User: The target is a DUF2267 domain-containing protein from Labrys.

Target sequence: MEELVAQLGAKIGVSPDVATQAIGAVLAFLEREGPADAVSKLVDSISGAREVTNEAMNAQSGGFMGMLAGMVGHVGGGIAGLGGQLMALGLDLNQIQAIGKELFAYAEKEAGPEVVGKIVAEIPELGQFV

Starting minibinder: YTVPELRHYLRLIRSFGRAVDANVRDAERHGTRAETRGARQAARPFRQNARRQWRADVREIRRQLA

The two are predicted to dock like this:
């Protein structure tokens, strides 16, 4: 988690808090929409990501993370809801695209191309980030 | 960015807005007070940022087509 946050900060110029919240929102979206076994392997391959993901899935976590979770509620919102969450963090579309690419490059390195492939197979819109 | 790419970004912003608006409406009709409050609070910074980016992208499209 700390390594990925640092890579996003260096590459995209976001604060550690924004990077953490963005990663949390993306991983929570994958938990809701992606293949359960592949997403579990991905989240577990990133040190500290499980805790951040759980916070991002719970609207009662408090702070900005809880507000983001409440933004999609039980409706989920799909990938468009995720996009709204990331824009609510203050990110522009270029930064969102870069976060997606950096996160999936990191995921491929840590969890392997088979895990990433299963996720993209179930959510084809994510193919642009691989 | 090209005009087609900028137009794609505008469509993405509209799509994100529809998802945010749908969640706020659903929370108002079916959600708890906390869920409604959270959805409304998150919608404000989203709308501010989305408007800013929308206007910038429209300006750039107009500049390239001038």
């Amino acid at each position: 988690m700390e390594e990925l946050v640092a890579q996003l900060g260096a590459k995209i110029g976001v604060s550690p808090d924004v990077a953490t919240q963005a990663i949390g929102a993306v991983l929570a979206f994958l938990e809701r929409e992606g293949p359960a076994d592949a997403v579990s392997k991905l989240v577990d391959s990133i040190s500290g990501a499980r805790e951040v993901t759980n916070e991002a899935m719970n609207a009662q976590s408090g702070g900005f993370m809880g507000m983001l979770a409440g933004m999609v509620g039980h409706v989920g919102g799909g990938i468009a809801g995720l996009g709204g969450q990331l824009m609510a963090l203050g990110l522009d579309l270029n930064q969102i695209q870069a976060i997606g690419k950096e996160l999936f490059a990191y995921a491929e390195k840590e969890a392997g191309p088979e895990v990433v492939g299963k996720i993209v197979a179930e959510i084809p819109e994510l193919g642009q980030f691989v | 960015y090209t005009v087609p790419e900028l137009r794609h970004y505008l469509r993405l912003i509209r799509s994100f807005g529809r998802a945010v608006d749908a969640n706020v409406r659903d929370a108002e009709r079916h959600g708890t007070r906390a869920e409604t409050r959270g959805a409304r609070q998150a919608a404000r910074p989203f709308r501010q940022n989305a408007r800013r980016q929308w206007r910038a992208d429209v300006r750039e499209i107009r500049r390239q087509l001038a």

All structures and outcomes here are computed predictions, with no experimental check. What do the binder edits F16L, D26T and F46S do?

Model: The modelled interaction gets much weaker. In the starting design, our reference, F16 on helix 1 lies against target A80, G83, M87 and L93, while F46 on helix 2 covers target M71, G84, M87 and A88. Binder D26 touches target V75. The candidate cannot be placed reliably, plausibly because smaller side chains leave this hydrophobic surface uncovered.

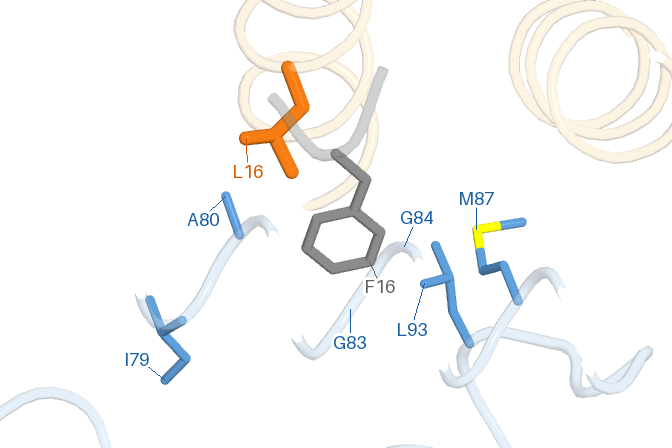
F16L overlaid on the reference pose near target A80, M87 and L93, with the old side chain gray, the new one orange and target residues blue. These views use one predicted model apiece and draw its polar contacts as dashes; the text counts only contacts that most of the models share.

User: What about R7I with P45N?

Model: The modelled interaction is essentially unchanged. Binder position 7 has no lasting target contact either way, and N45 rests on target A88 as the proline did. Elsewhere, new contacts with target G84 and H74 may offset lost hydrogen bonds to target N94 and M71. Neither edit is kept.

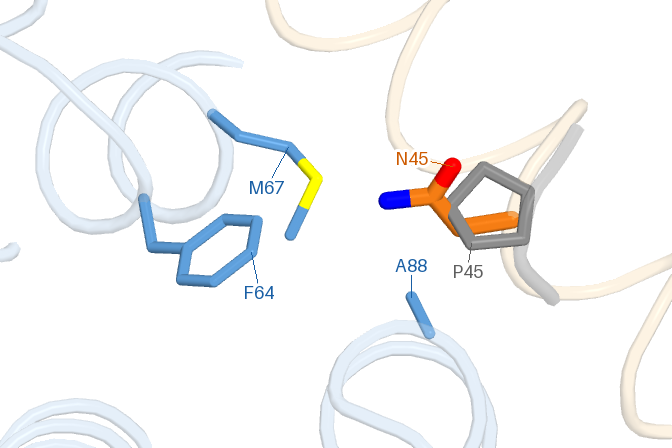
P45N beside target F64, M67 and A88.

User: And V3I with Q41R?

Model: The modelled interaction holds level, so the reference stays. Binder position 3 makes no steady contact before or after, and arginine at 41, on helix 2, leans on target M67 as glutamine did.

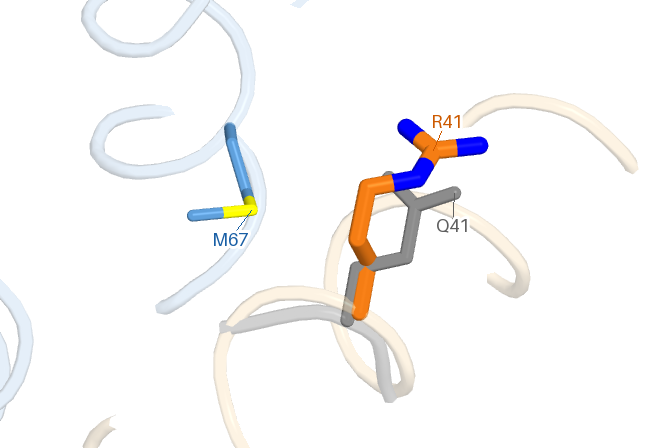
Q41R next to target M67.

User: What if P45N comes with Q48R?

Model: That weakens the modelled interaction. Binder N45 still meets target A88, and neither residue at 48 engages the target. Binder Y1 and Y9 lose contacts with target N94, and binder V20 leaves target M71, although contacts with target G84 and H74 appear. Similar shifts accompanied R7I with P45N, so they do not clearly explain the decline.

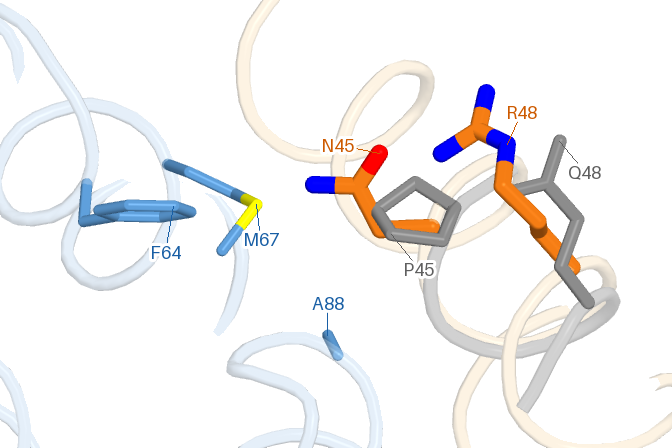
P45N and Q48R with target F64, M67 and A88.

User: How does a candidate with I13H, F16W and A50I fare?

Model: Its modelled interaction is far weaker, with no dependable placement. In the reference, binder I13 and F16 share target M87 and L93, while binder A50 only grazes M87. A polar histidine and extra bulk may fit that hydrophobic patch poorly, but their effects cannot be separated.

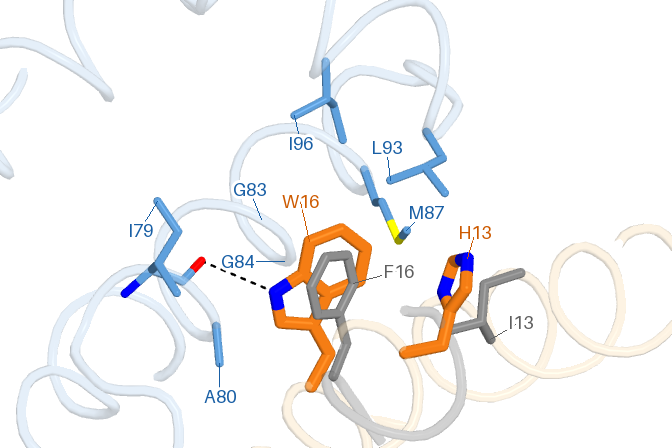
F16W and I13H near target A80, M87, L93 and I96.

User: What happens with F16Y, A19L and Q53R?

Model: The modelled interaction weakens sharply, and the binder's position becomes uncertain. Reference F16 and A19 sit against target A80, where an added hydroxyl or a larger side chain may lack room. Arginine could also disrupt the hydrogen bonds from binder Q53, on helix 2, to the backbone of target L91 and L93.

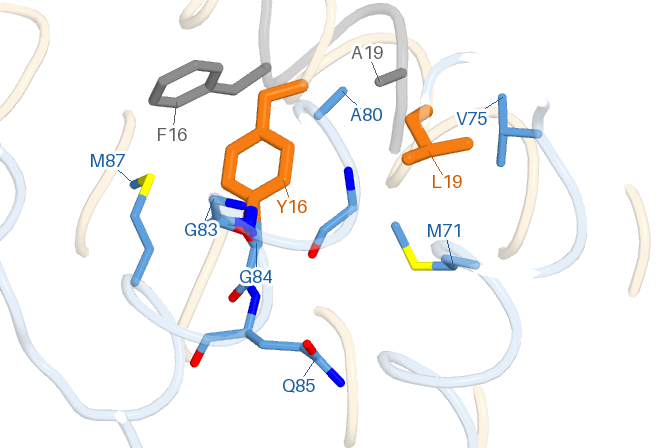
F16Y and A19L near target M71, A80, G84 and M87.

User: And F46P, N49R and A50E, all on helix 2?

Model: These make the modelled interaction much weaker, leaving no trustworthy pose. Proline removes the ring that covered target M87 and A88 and may distort the helix. N49R replaces an amide that hydrogen-bonds to the backbone of target M87 and L91, and A50E puts a charge near that same methionine.

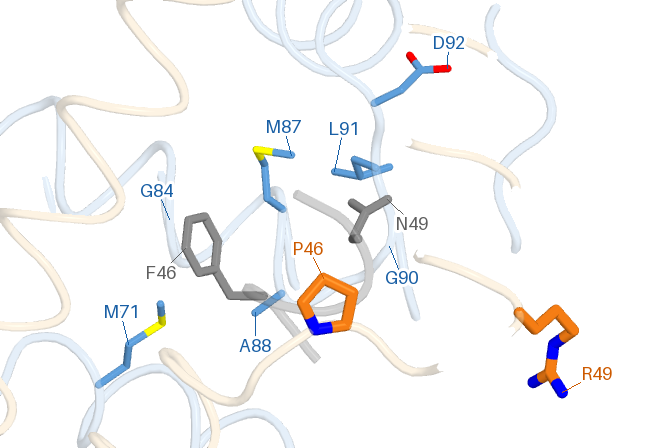
F46P and N49R overlaid on the reference pose, near target M87, A88 and L91.

User: What do Y9N, H30N and P45N give?

Model: The modelled interaction gets stronger, and this candidate becomes the reference. On helix 1, N9 keeps tyrosine's contact with target L93 but loses its hydrogen bond to target N94, and position 30 has no steady contact either way. Binder N45 reaches target M67 as well as A88. Contacts form with target G84 and H74, while some with target M71, V72 and V75 go. No single edit can be credited.

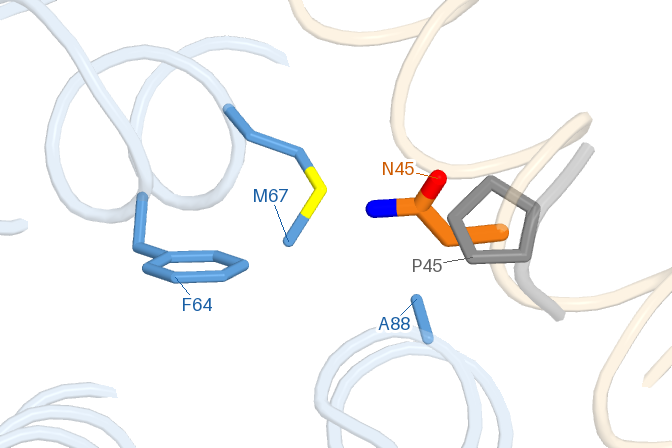
P45N with target F64, M67 and A88.

User: From there, what about E35Q and Q41R?

Model: There is little change in the modelled interaction, and neither is kept. Binder E35 rested on target A59, whereas Q35 only brushes target A59 and G70. Binder position 41 stays against target M67.

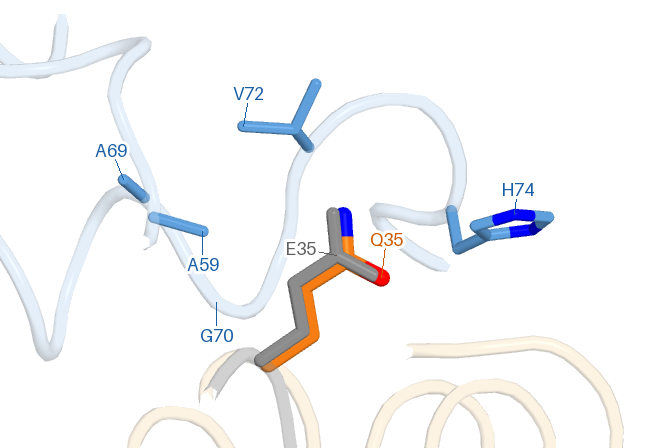
E35Q near target A59, G70 and H74.

User: How about A27L, A42W and F46W?

Model: A far weaker modelled interaction results, with no reliable arrangement of the two chains. Each edit enlarges a binder residue already in contact: A27 with target H74, A42 with target M67 and M71, and F46 with target G84, M87 and A88. Crowding is a likely cause.

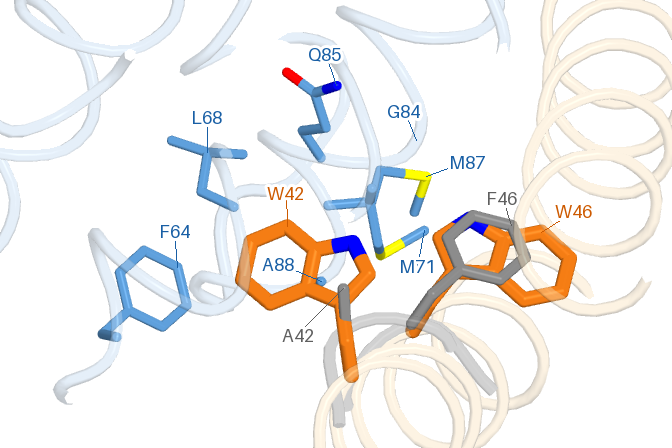
A42W and F46W near target M71, G84, M87 and A88.

User: What comes of A39Q with Q53M?

Model: The modelled interaction stays about the same, and the reference stands. Binder A39 scarcely reached target G70, while Q39 hydrogen-bonds to the backbone of target G70 and M71. Binder M53 keeps target M87 and D92 and adds L93, but binder A34 leaves target A59. Added contacts need not mean a predicted gain.

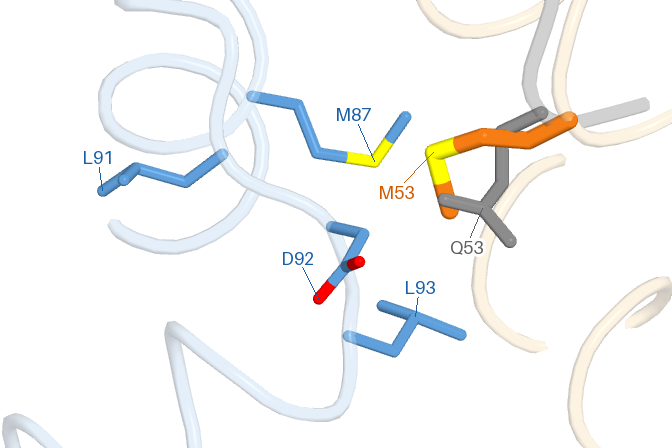
Q53M beside target M87, L91, D92 and L93.

User: And R7I together with Q41R?

Model: This pair strengthens the modelled interaction, and both edits enter the reference. The contacts do not show why: binder position 7 still has no steady partner, and 41 still lies on target M67. Each edit appeared earlier in candidates that made no difference, so the combination or the background may matter.

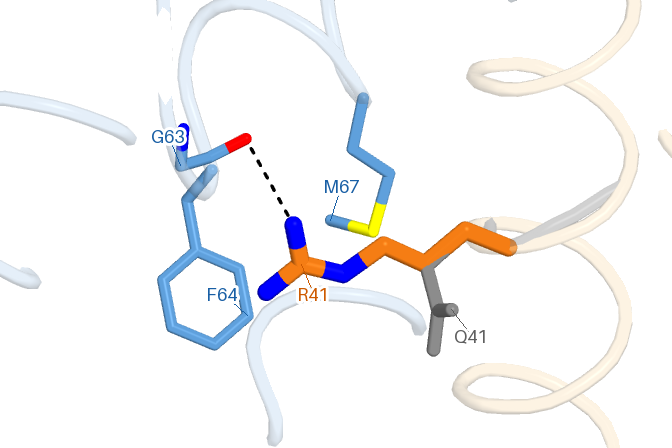
Q41R with target G63, F64 and M67.

User: What about I13L, F16W and Q53M?

Model: The modelled interaction becomes much weaker. Binder L13 keeps target M87 but loses L93, and binder W16 reaches target I96 but loses G84. Methionine at 53 cannot make glutamine's hydrogen bonds to the backbone of target L91 and L93. Q53M was tolerated alongside A39Q, which casts suspicion on the helix 1 edits, though that earlier reference did not show these bonds.

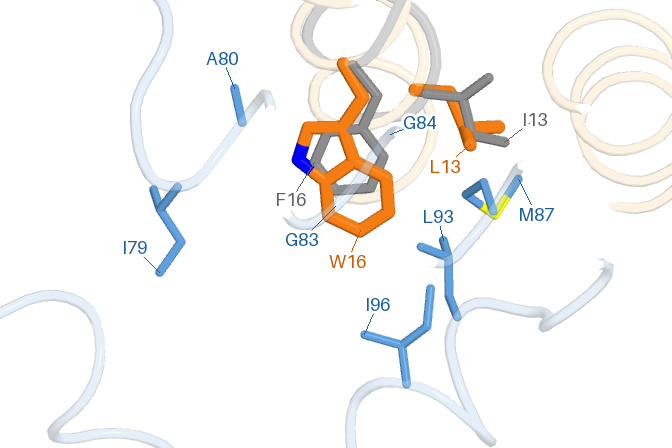
F16W and I13L near target G84, M87, L93 and I96.

User: How do F16Q, F46Y and N49Q turn out?

Model: They greatly weaken the modelled interaction, and no convincing pose emerges. Both binder phenylalanines, which met target G84 and M87, give way to more polar side chains that probably suit this surface less. The longer amide at binder 49 may also miss the backbone of target M87 and L91.

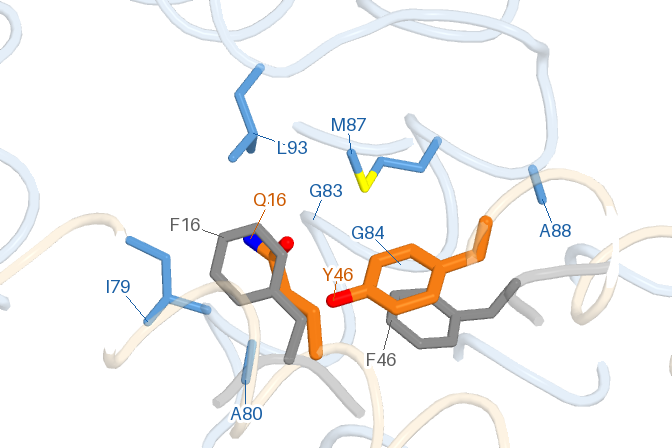
F16Q and F46Y near target G84, M87, A88 and L93.

User: And I13L with N49I?

Model: The modelled interaction is much weaker here too. Binder L13 retains target M87 and L93. Binder I49 touches target M87 and G90 but loses asparagine's hydrogen bonds to the backbone of target M87 and L91. That loss is a plausible cause, although I13L may contribute, and contacts with target A59, A80 and N94 also drop away.

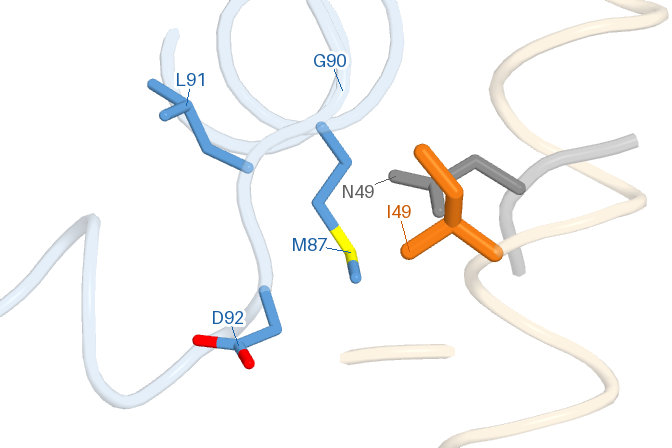
N49I beside target M87, G90, L91 and D92.

User: What do A27Q and A42G do?

Model: The modelled interaction gets much stronger, making this the reference. Where binder A27 touched target H74, Q27 hydrogen-bonds to the backbone of target G70 and V72. Binder A42 pressed against target M67 and M71, which G42 only skims. Binder N23 gains bonds to the backbone of target M71 and G73, and binder D26 to that of H74, while binder E35 loses its bond to H74. Glutamine seems to suit this glycine-rich stretch of accessible backbone, and G42 may give it room, but neither edit appears alone.

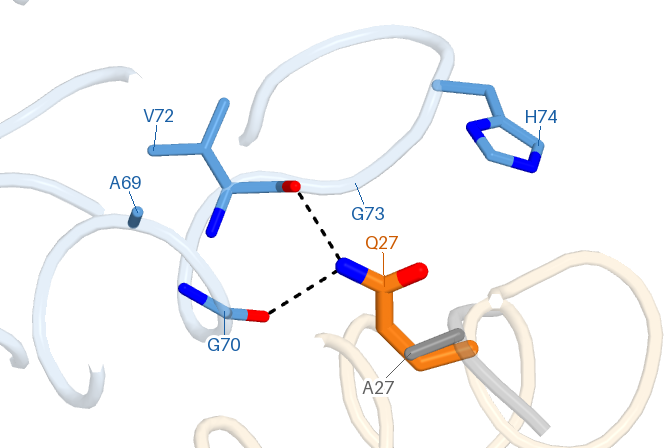
A27Q alongside target G70, V72, G73 and H74.

User: What about N30H, A39L and N45Q?

Model: With these, the modelled interaction weakens greatly. In the reference, binder N30 touches target H74 and hydrogen-bonds to it through its own backbone, whereas H30 holds no steady contact. Binder L39 presses on target G70 and M71, which alanine only grazed, and binder Q45 keeps target A88. Binder N23, D26 and Q27 lose bonds to the target backbone at G70 or H74, suggesting that the edits disturb this polar network.

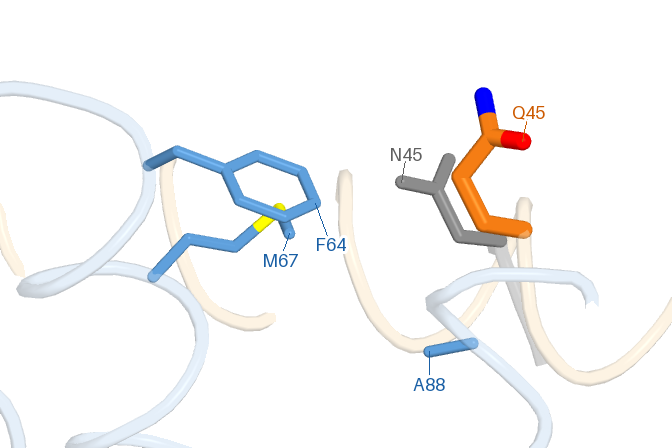
N45Q near target F64, M67 and A88.

User: Which design is best overall, and what does this target want from a binder?

Model: The best carries R7I, Y9N, A27Q, H30N, Q41R, A42G and P45N. Its modelled interaction is much stronger than the starting design's, and its interface is predicted with confidence.

Final sequence: YTVPELIHNLRLIRSFGRAVDANVRDQERNGTRAETRGARRGARNFRQNARRQWRADVREIRRQLA

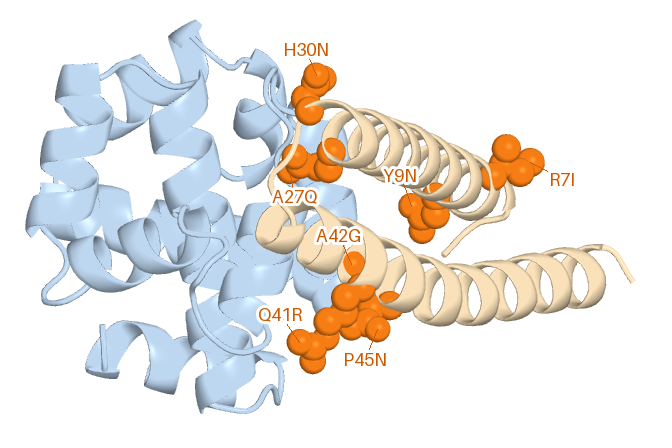
The final complex, with the target pale blue, the binder pale orange and side chains that differ from the start as orange spheres.

The predictions favor a closely fitted hydrophobic center, with binder I13, F16 and F46 around target M87 and its neighbors G84, A88 and L93. Every candidate that replaces either phenylalanine, whether with something smaller, larger or more polar, fares much worse, though always alongside other edits.

Around that center, they favor amide side chains that hydrogen-bond to the target's backbone: binder N49 and Q53 near target L91, and binder N23 and Q27 along target G70 to G73, with binder D26 and N30 holding target H74. They also favor small residues at binder 19 and 42, while I7 and R41 help as a pair for reasons the contacts leave open. What they suggest avoiding is extra bulk where the surfaces already meet, polar groups in the hydrophobic center, and edits that break the backbone hydrogen bonds on either side of it.